The target is thioredoxin from Lactobacillaceae.

Target sequence: MKGGVHMAVLEVTDQNFADETGTGLTVTNFHATWCGSCQMMTPIISKLAEEMNGTVKFANMDMDQNPYVARYYGIKSLPTMLVRRDGKVVKIIVGVRSVSRLRAEIKQLE

Starting minibinder: MKSYIILIDLRNDGEIFVVEDVDEEDYELFAKGAELIKKKGGVLMFEAYIDENGDIYVEKDGKYYKVSKDIIELLKSLR

Here is the predicted structure of the unmutated complex.
Amino acid sequence: MKGGVHMAVLEVTDQNFADETGTGLTVTNFHATWCGSCQMMTPIISKLAEEMNGTVKFANMDMDQNPYVARYYGIKSLPTMLVRRDGKVVKIIVGVRSVSRLRAEIKQLE
Amino acid sequence: MKSYIILIDLRNDGEIFVVEDVDEEDYELFAKGAELIKKKGGVLMFEAYIDENGDIYVEKDGKYYKVSKDIIELLKSLR
């Protein structure tokens, strides 16, 4: 219990995206307030962030408030998860995923 | 029997997601997500199952309704 308090997935911005997600295997979950299905992903992303802590870094990014990264990577629909290794895109996962499927897809990229 | 969840995002023009490879952990996590947004409205969630014969069922309120697998493919294609 104690380790989970305030261990929410970091919300990144256009300003800090490169610094926060530029090293290692990272998953950036793009969202927006108008996206109800993005909210369905919240507990899934949080669950995996806990499970893979130390191996994979998860981040959330609001694409309306932070349009530049989303535009750069061509993010057109939500939810979308951008998977990068040391800053280089290795997979783009579009749409809602089960925790089982997302876990498996990410582990294949480790 | 293979499980699906069908989500309809009413806040996003009725966009439909067919979520594959769903187990009990997934149902719990999606139920938490549904609680987070229920006062805001906007996502319908249906539990769906495919049996060994390829027949698809949607569960709502403890009851099962058979649907054709063409409905699932049609819903995915409307995107």
């Amino acid at each position: 219990m104690k380790g989970g308090v305030h261990m929410a997935v970091l919300e990144v911005t256009d300003q800090n995206f490169a610094d926060e997600t530029g090293t290692g295997l990272t998953v950036t979950n793009f969202h927006a307030t108008w996206c109800g299905s993005c909210q369905m992903m919240t507990p899934i992303i949080s669950k995996l962030a806990e499970e893979m802590n130390g191996t994979v870094k998860f981040a959330n990014m609001d694409m309306d408030q932070n349009p530049y990264v989303a535009r750069y990577y061509g993010i057109k629909s939500l939810p979308t998860m951008l998977v990068r290794r040391d800053g280089k895109v290795v997979k783009i996962i579009v749409g809602v995923r089960s925790v089982s499927r997302l876990r498996a897809e990410i582990k294949q990229l480790e | 029997m293979k499980s699906y969840i069908i989500l309809i995002d009413l806040r996003n023009d009725g966009e439909i997601f067919v979520v594959e490879d769903v187990d009990e952990e997934d149902y719990e996590l999606f139920a938490k997500g549904a609680e987070l947004i229920k006062k805001k409205g906007g996502v319908l969630m249906f539990e769906a199952y495919i049996d060994e014969n390829g027949d698809i069922y949607v569960e709502k309120d403890g009851k099962y309704y058979k649907v054709s697998k063409d409905i699932i493919e049609l819903l995915k294609s409307l995107r």

All structures and effects on binding described here are computed predictions, not measurements.

## Variant 1: V19N

Where does V19N land relative to the starting binder, the initial working design? Below it in predicted binding, so it is dropped. Binder V19, on strand 2, lies against target V96, R97 and S98. With asparagine the binder cannot be placed reliably, suggesting that this patch prefers a nonpolar partner.

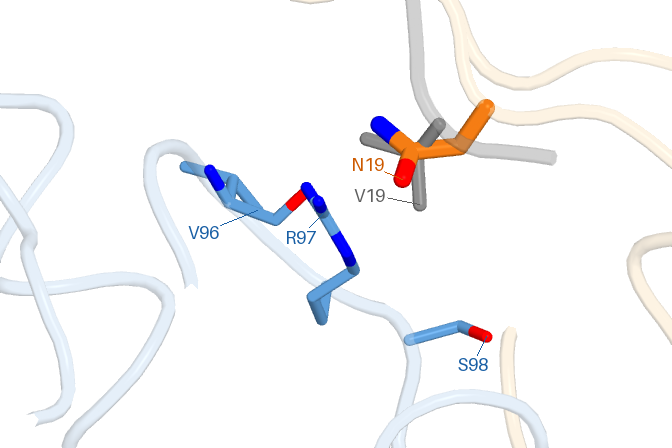
V19N beside target V96, R97 and S98, with the old side chain gray, the new one orange and target residues blue. The close-ups each come from a single predicted structure, whose polar contacts are dashed; some don't hold up in repeat predictions, and the text doesn't count them.

## Variant 2: V22Y/E25R

Is V22Y/E25R an upgrade? No, it is a predicted downgrade and is discarded. Binder loop residue V22 only grazes target S98, while E25 on helix 1 forms salt bridges with target K47 and R103. The new pose is uncertain. Arginine may repel those positive charges, but tyrosine could also contribute.

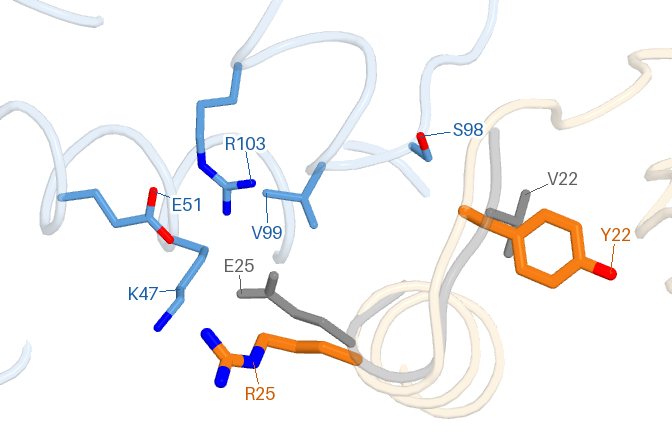
V22Y/E25R near target K47, E51, S98, V99 and R103.

## Variant 3: G33I

Does G33I compromise binding? Yes, predicted binding suffers, and glycine stays. Binder G33, on helix 1, makes only faint contact with target Q39, M40 and P43. Isoleucine yields no dependable pose, perhaps because its branching near the backbone fits poorly here.

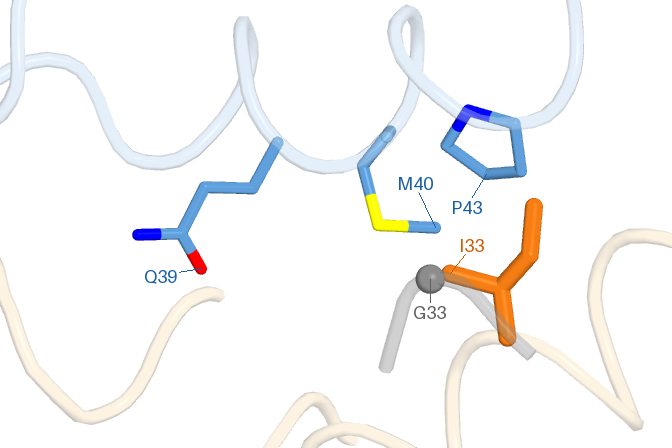
G33I facing target Q39, M40 and P43.

## Variant 4: G33Q

Is G33Q harmful or helpful to the complex? Very helpful in the prediction, and it becomes the working design. Where glycine hardly reached, glutamine rests against target Q39, M40 and P43 and hydrogen-bonds to the Q39 backbone. A flexible chain with a polar tip seems to fill the space as isoleucine could not. Elsewhere, binder D26 gains a hydrogen bond to the target S100 backbone, while binder E25 loses its bridge to target R103 but also its proximity to the like-charged E51.

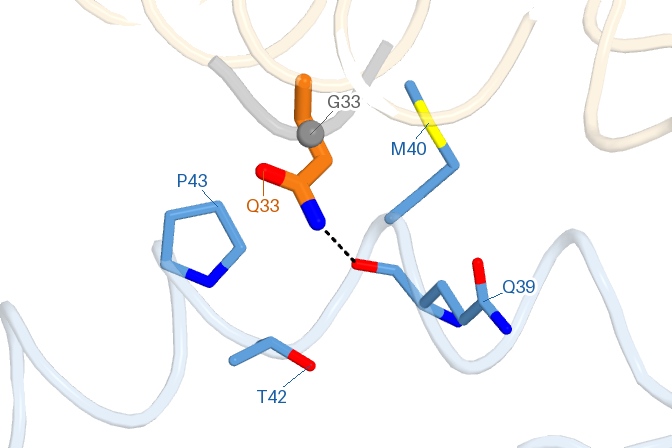
G33Q among target Q39, M40, T42 and P43.

## Variant 5: F17W/E25D/F30H/Q33H

Where does F17W/E25D/F30H/Q33H land relative to the working design? Far below it in predicted binding, so nothing is kept. Binder F17 on strand 2 covers target S37, P79, G95 and V96, and binder F30 on helix 1 covers target M40, I44, V96 and S98. Enlarging one ring and making the other polar may spoil this packing. However, the binder's E25 salt bridge and Q33 hydrogen bond are also at stake, and no reliable pose emerges.

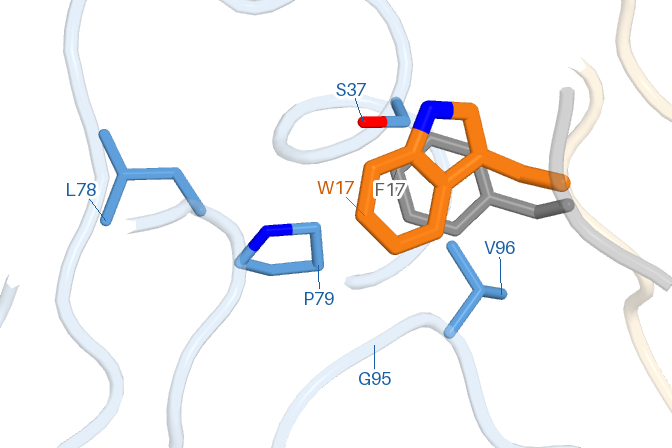
F17W laid onto the earlier design's pose, near target S37, P79, G95 and V96.

## Variant 6: N12R

Is N12R an upgrade? No, it is a predicted sideways move and is not adopted. Binder loop residue N12 touches target W34. Arginine keeps that contact, reaches target C35 and hydrogen-bonds to the target L78 backbone, yet these additions bring no clear gain.

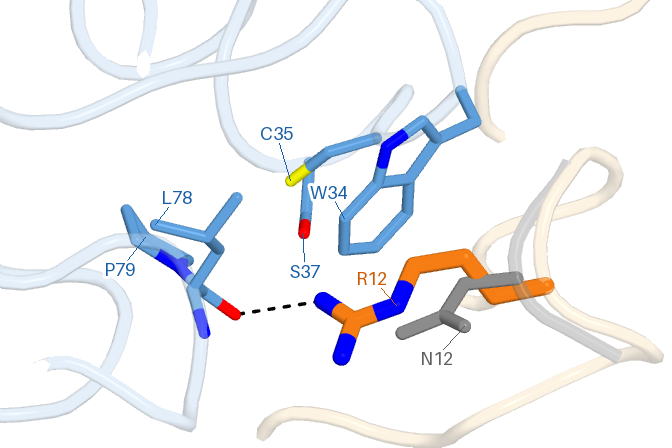
N12R beside target W34, C35 and L78.

## Variant 7: D9S

Does D9S compromise binding? Yes, modelled binding weakens, so aspartate stays. Binder D9, on strand 1, hydrogen-bonds to the backbone of target G36 and S37 and to the S37 side chain. Serine merely brushes G36. It probably lacks the reach and negative charge that suit the exposed amides at the start of this target helix.

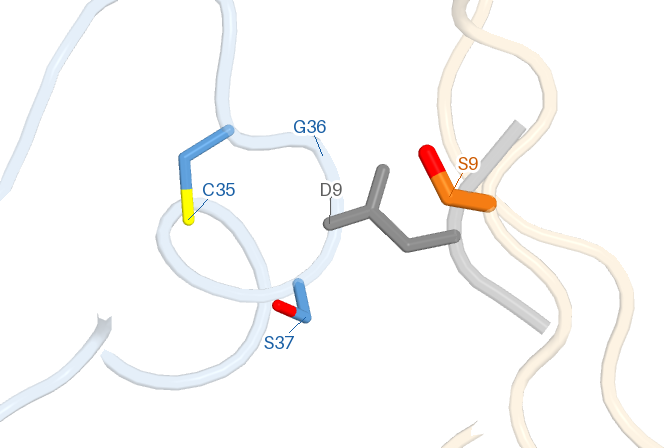
D9S next to target C35, G36 and S37.

## Variant 8: R11P/L29F

Is R11P/L29F harmful or helpful? It is predicted to be very harmful and is rejected. Binder loop residue R11 hydrogen-bonds to the target T33 backbone, while L29 on binder helix 1 skims target P43, K47 and V99. The variant has no trustworthy pose. Proline cannot donate that bond and phenylalanine may crowd the interface, but their effects cannot be separated.

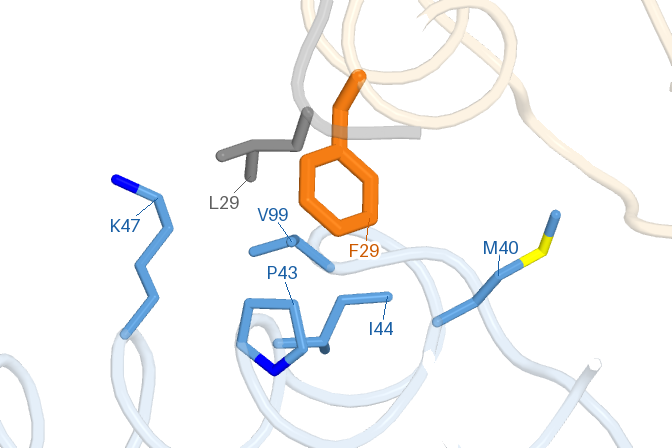
L29F near target P43, I44, K47 and V99.

## Variant 9: L7I/F30L

Where does L7I/F30L land relative to the working design? Above it in predicted binding, and both substitutions carry forward. Binder positions 7, on strand 1, and 30 both keep contact with target M40. Position 7 gives up target V96, and position 30 gives up target I44, V96 and S98. These losses do not explain the gain.

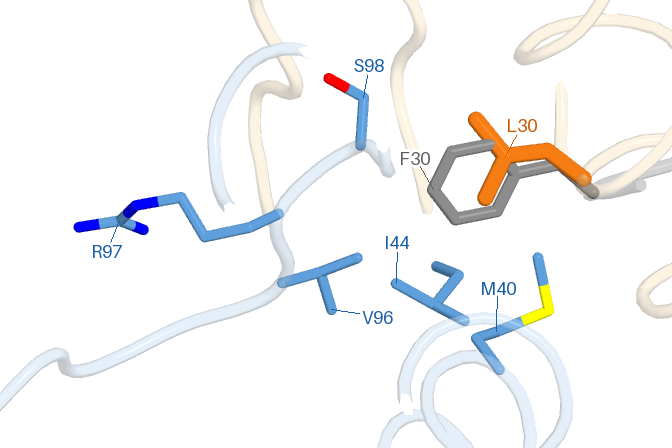
F30L with target M40, I44, V96 and S98.

## Variant 10: R11H/E20R/E25G/L30I

Is R11H/E20R/E25G/L30I an upgrade? No, it is a large predicted downgrade and is set aside. Beforehand, binder R11 bonds to target T33, binder E20 and E25 pair with target R101 and K47 respectively, and binder L30 touches target M40. Removing both acids plausibly costs electrostatic attraction, though the pose is unresolved and no single substitution can be blamed.

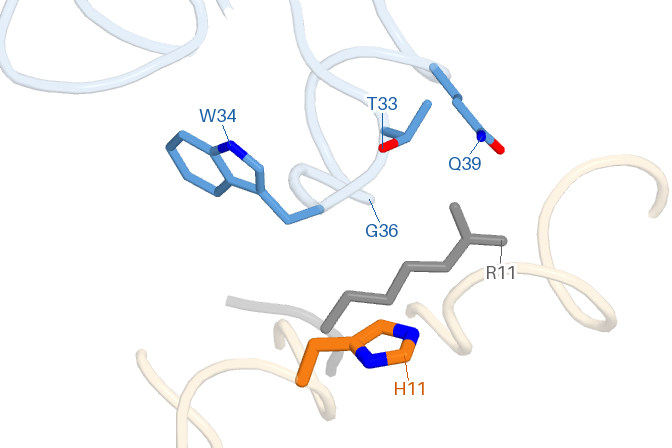
R11H laid onto the earlier design's pose, near target T33, W34, G36 and Q39.

## Variant 11: D26Q/M45V

Does D26Q/M45V compromise binding? Yes, severely in the prediction, and neither substitution is kept. Binder D26, on helix 1, hydrogen-bonds to the backbone of target V99 and S100 and to the S100 side chain. Binder M45, on strand 3, scarcely meets target M40. The new placement is uncertain, but losing an aspartate that caps a target helix seems the likelier cause.

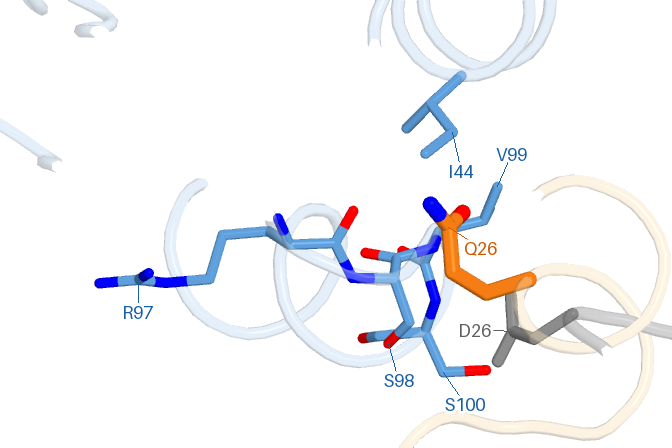
D26Q laid onto the earlier design's pose, beside target S98, V99 and S100.

## Variant 12: I6L/E15L/Q33G/I37L

Is I6L/E15L/Q33G/I37L harmful or helpful? Very harmful to modelled binding, so the working design stands. Binder I6 has no stable target contact, binder E15 grazes target L78, and binder I37 rests on target Q39 and M40. No clear pose results. Q33G undoes an earlier large gain, making it a natural suspect, though the others may contribute.

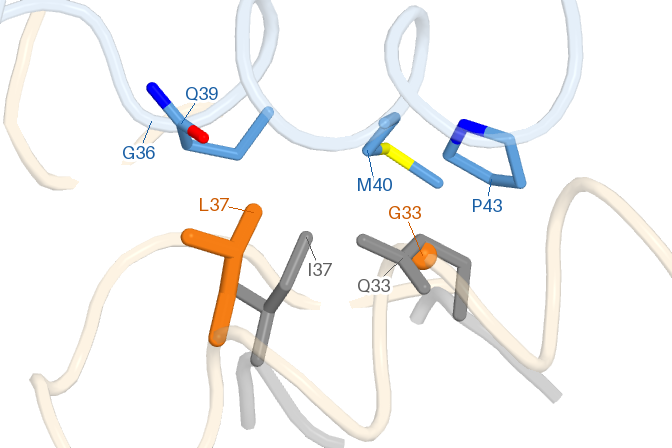
Q33G/I37L facing target G36, Q39, M40 and P43.

## Variant 13: D9E/D21R

Where does D9E/D21R land relative to the working design? Far below it in predicted binding, and it is dropped. Glutamate may overshoot the hydrogen bonds that binder D9 makes with target G36 and S37. Binder loop residue D21 forms a salt bridge with target R101, which arginine could repel. Without a dependable pose, both remain inferences.

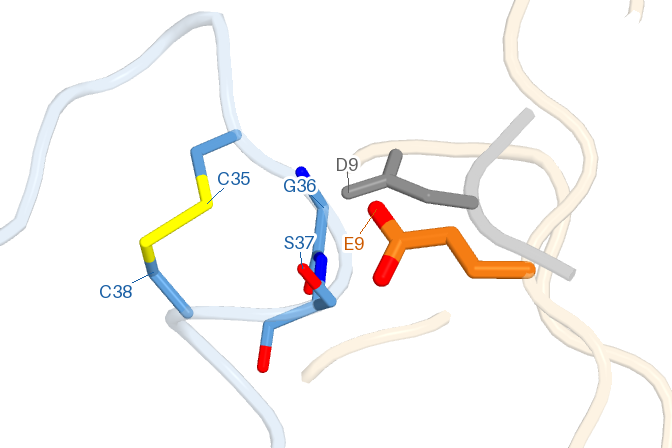
D9E laid onto the earlier design's pose, beside target C35, G36, S37 and C38.

## Variant 14: D21I/L29I

Is D21I/L29I an upgrade? Yes, it is a predicted upgrade and becomes the working design. Binder position 21 loses its backbone hydrogen bond to target S98 and its bridge to R101, while its neighbours E20 and V22 gain packing against that arginine. Binder position 29 keeps target P43 and trades I44 for K47 and V99. The repacking may outweigh the lost bonds, but neither substitution is tested alone.

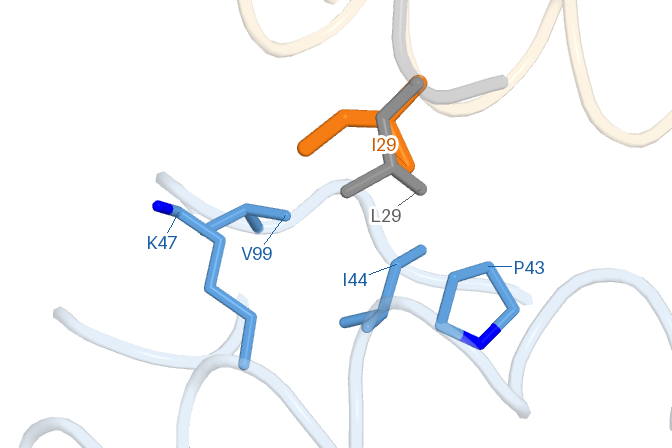
L29I among target P43, I44, K47 and V99.

## Variant 15: N12R/I21D/L30I/R79Q

Does N12R/I21D/L30I/R79Q compromise binding? No, it strengthens predicted binding, and all four carry forward. Binder R12 adds target C35 and L78 to the existing W34 contact, hydrogen-bonding to the L78 backbone. Binder D21 recovers its links to target S98 and R101. Binder I30 retains target M40 and S98 but loses I44, and position 79 stays off the interface. N12R alone was neutral earlier, so the credit cannot be assigned to one substitution.

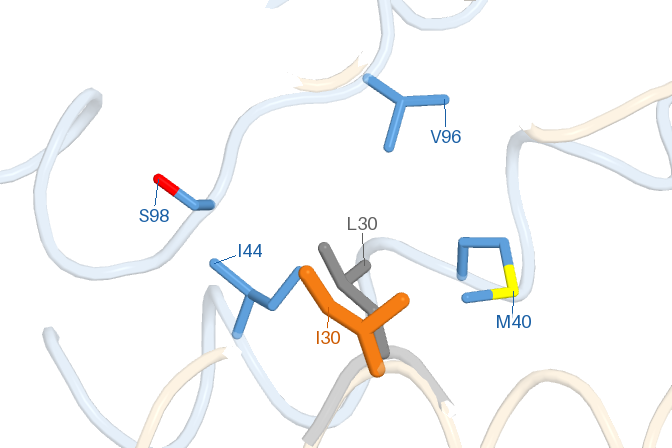
L30I near target M40, I44, V96 and S98.

## Variant 16: I7M

Is I7M harmful or helpful? Very harmful in the prediction, so isoleucine stays. Both side chains touch target M40, but binder F17 now loses target P79 and G95, and binder V19 loses target S98. The longer methionine may nudge the neighbouring strand out of position.

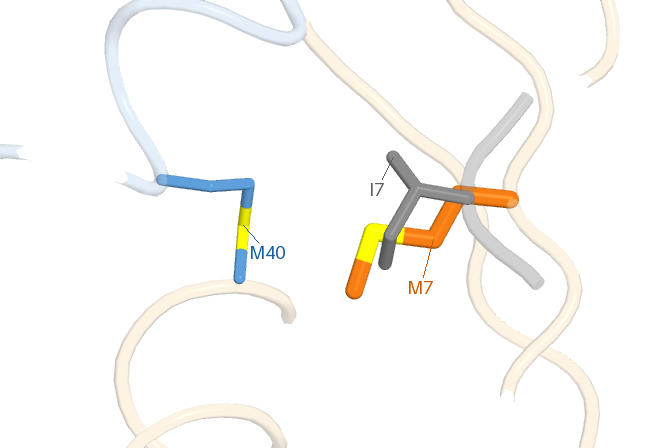
I7M against target M40.

## The resulting design

Variant 15 is the best overall, with predicted binding far better than the start.

Final sequence: MKSYIIIIDLRRDGEIFVVEDVDEEDYEIIAKQAELIKKKGGVLMFEAYIDENGDIYVEKDGKYYKVSKDIIELLKSLQ

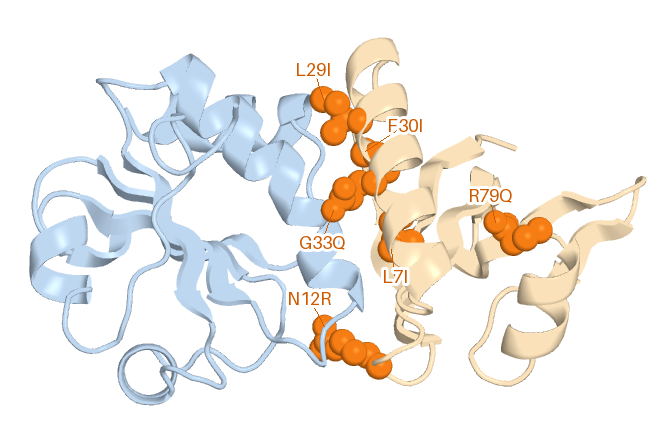
The final complex, with the target pale blue, the binder pale orange and side chains that differ from the start as orange spheres.

## What this target wants

The predictions favor nonpolar packing around target M40, supplied by binder I7, I30, A34 and I37, with binder F17 and V19 covering target V96 and binder I29 against target P43. The clearest single gain is glutamine at binder position 33, which combines packing with a hydrogen bond to the target Q39 backbone.

They also favor aspartates at binder positions 9 and 26, where target helices begin, and acids at 20, 21 and 25 facing target R101 and K47. Of these, only D9 is tested alone, and the D21 bridge appears dispensable in at least one setting.

The single substitutions to avoid are asparagine at binder position 19, serine at 9, isoleucine at 33 and methionine at 7. Combined variants also argue, less directly, against replacing the interface acids with arginine.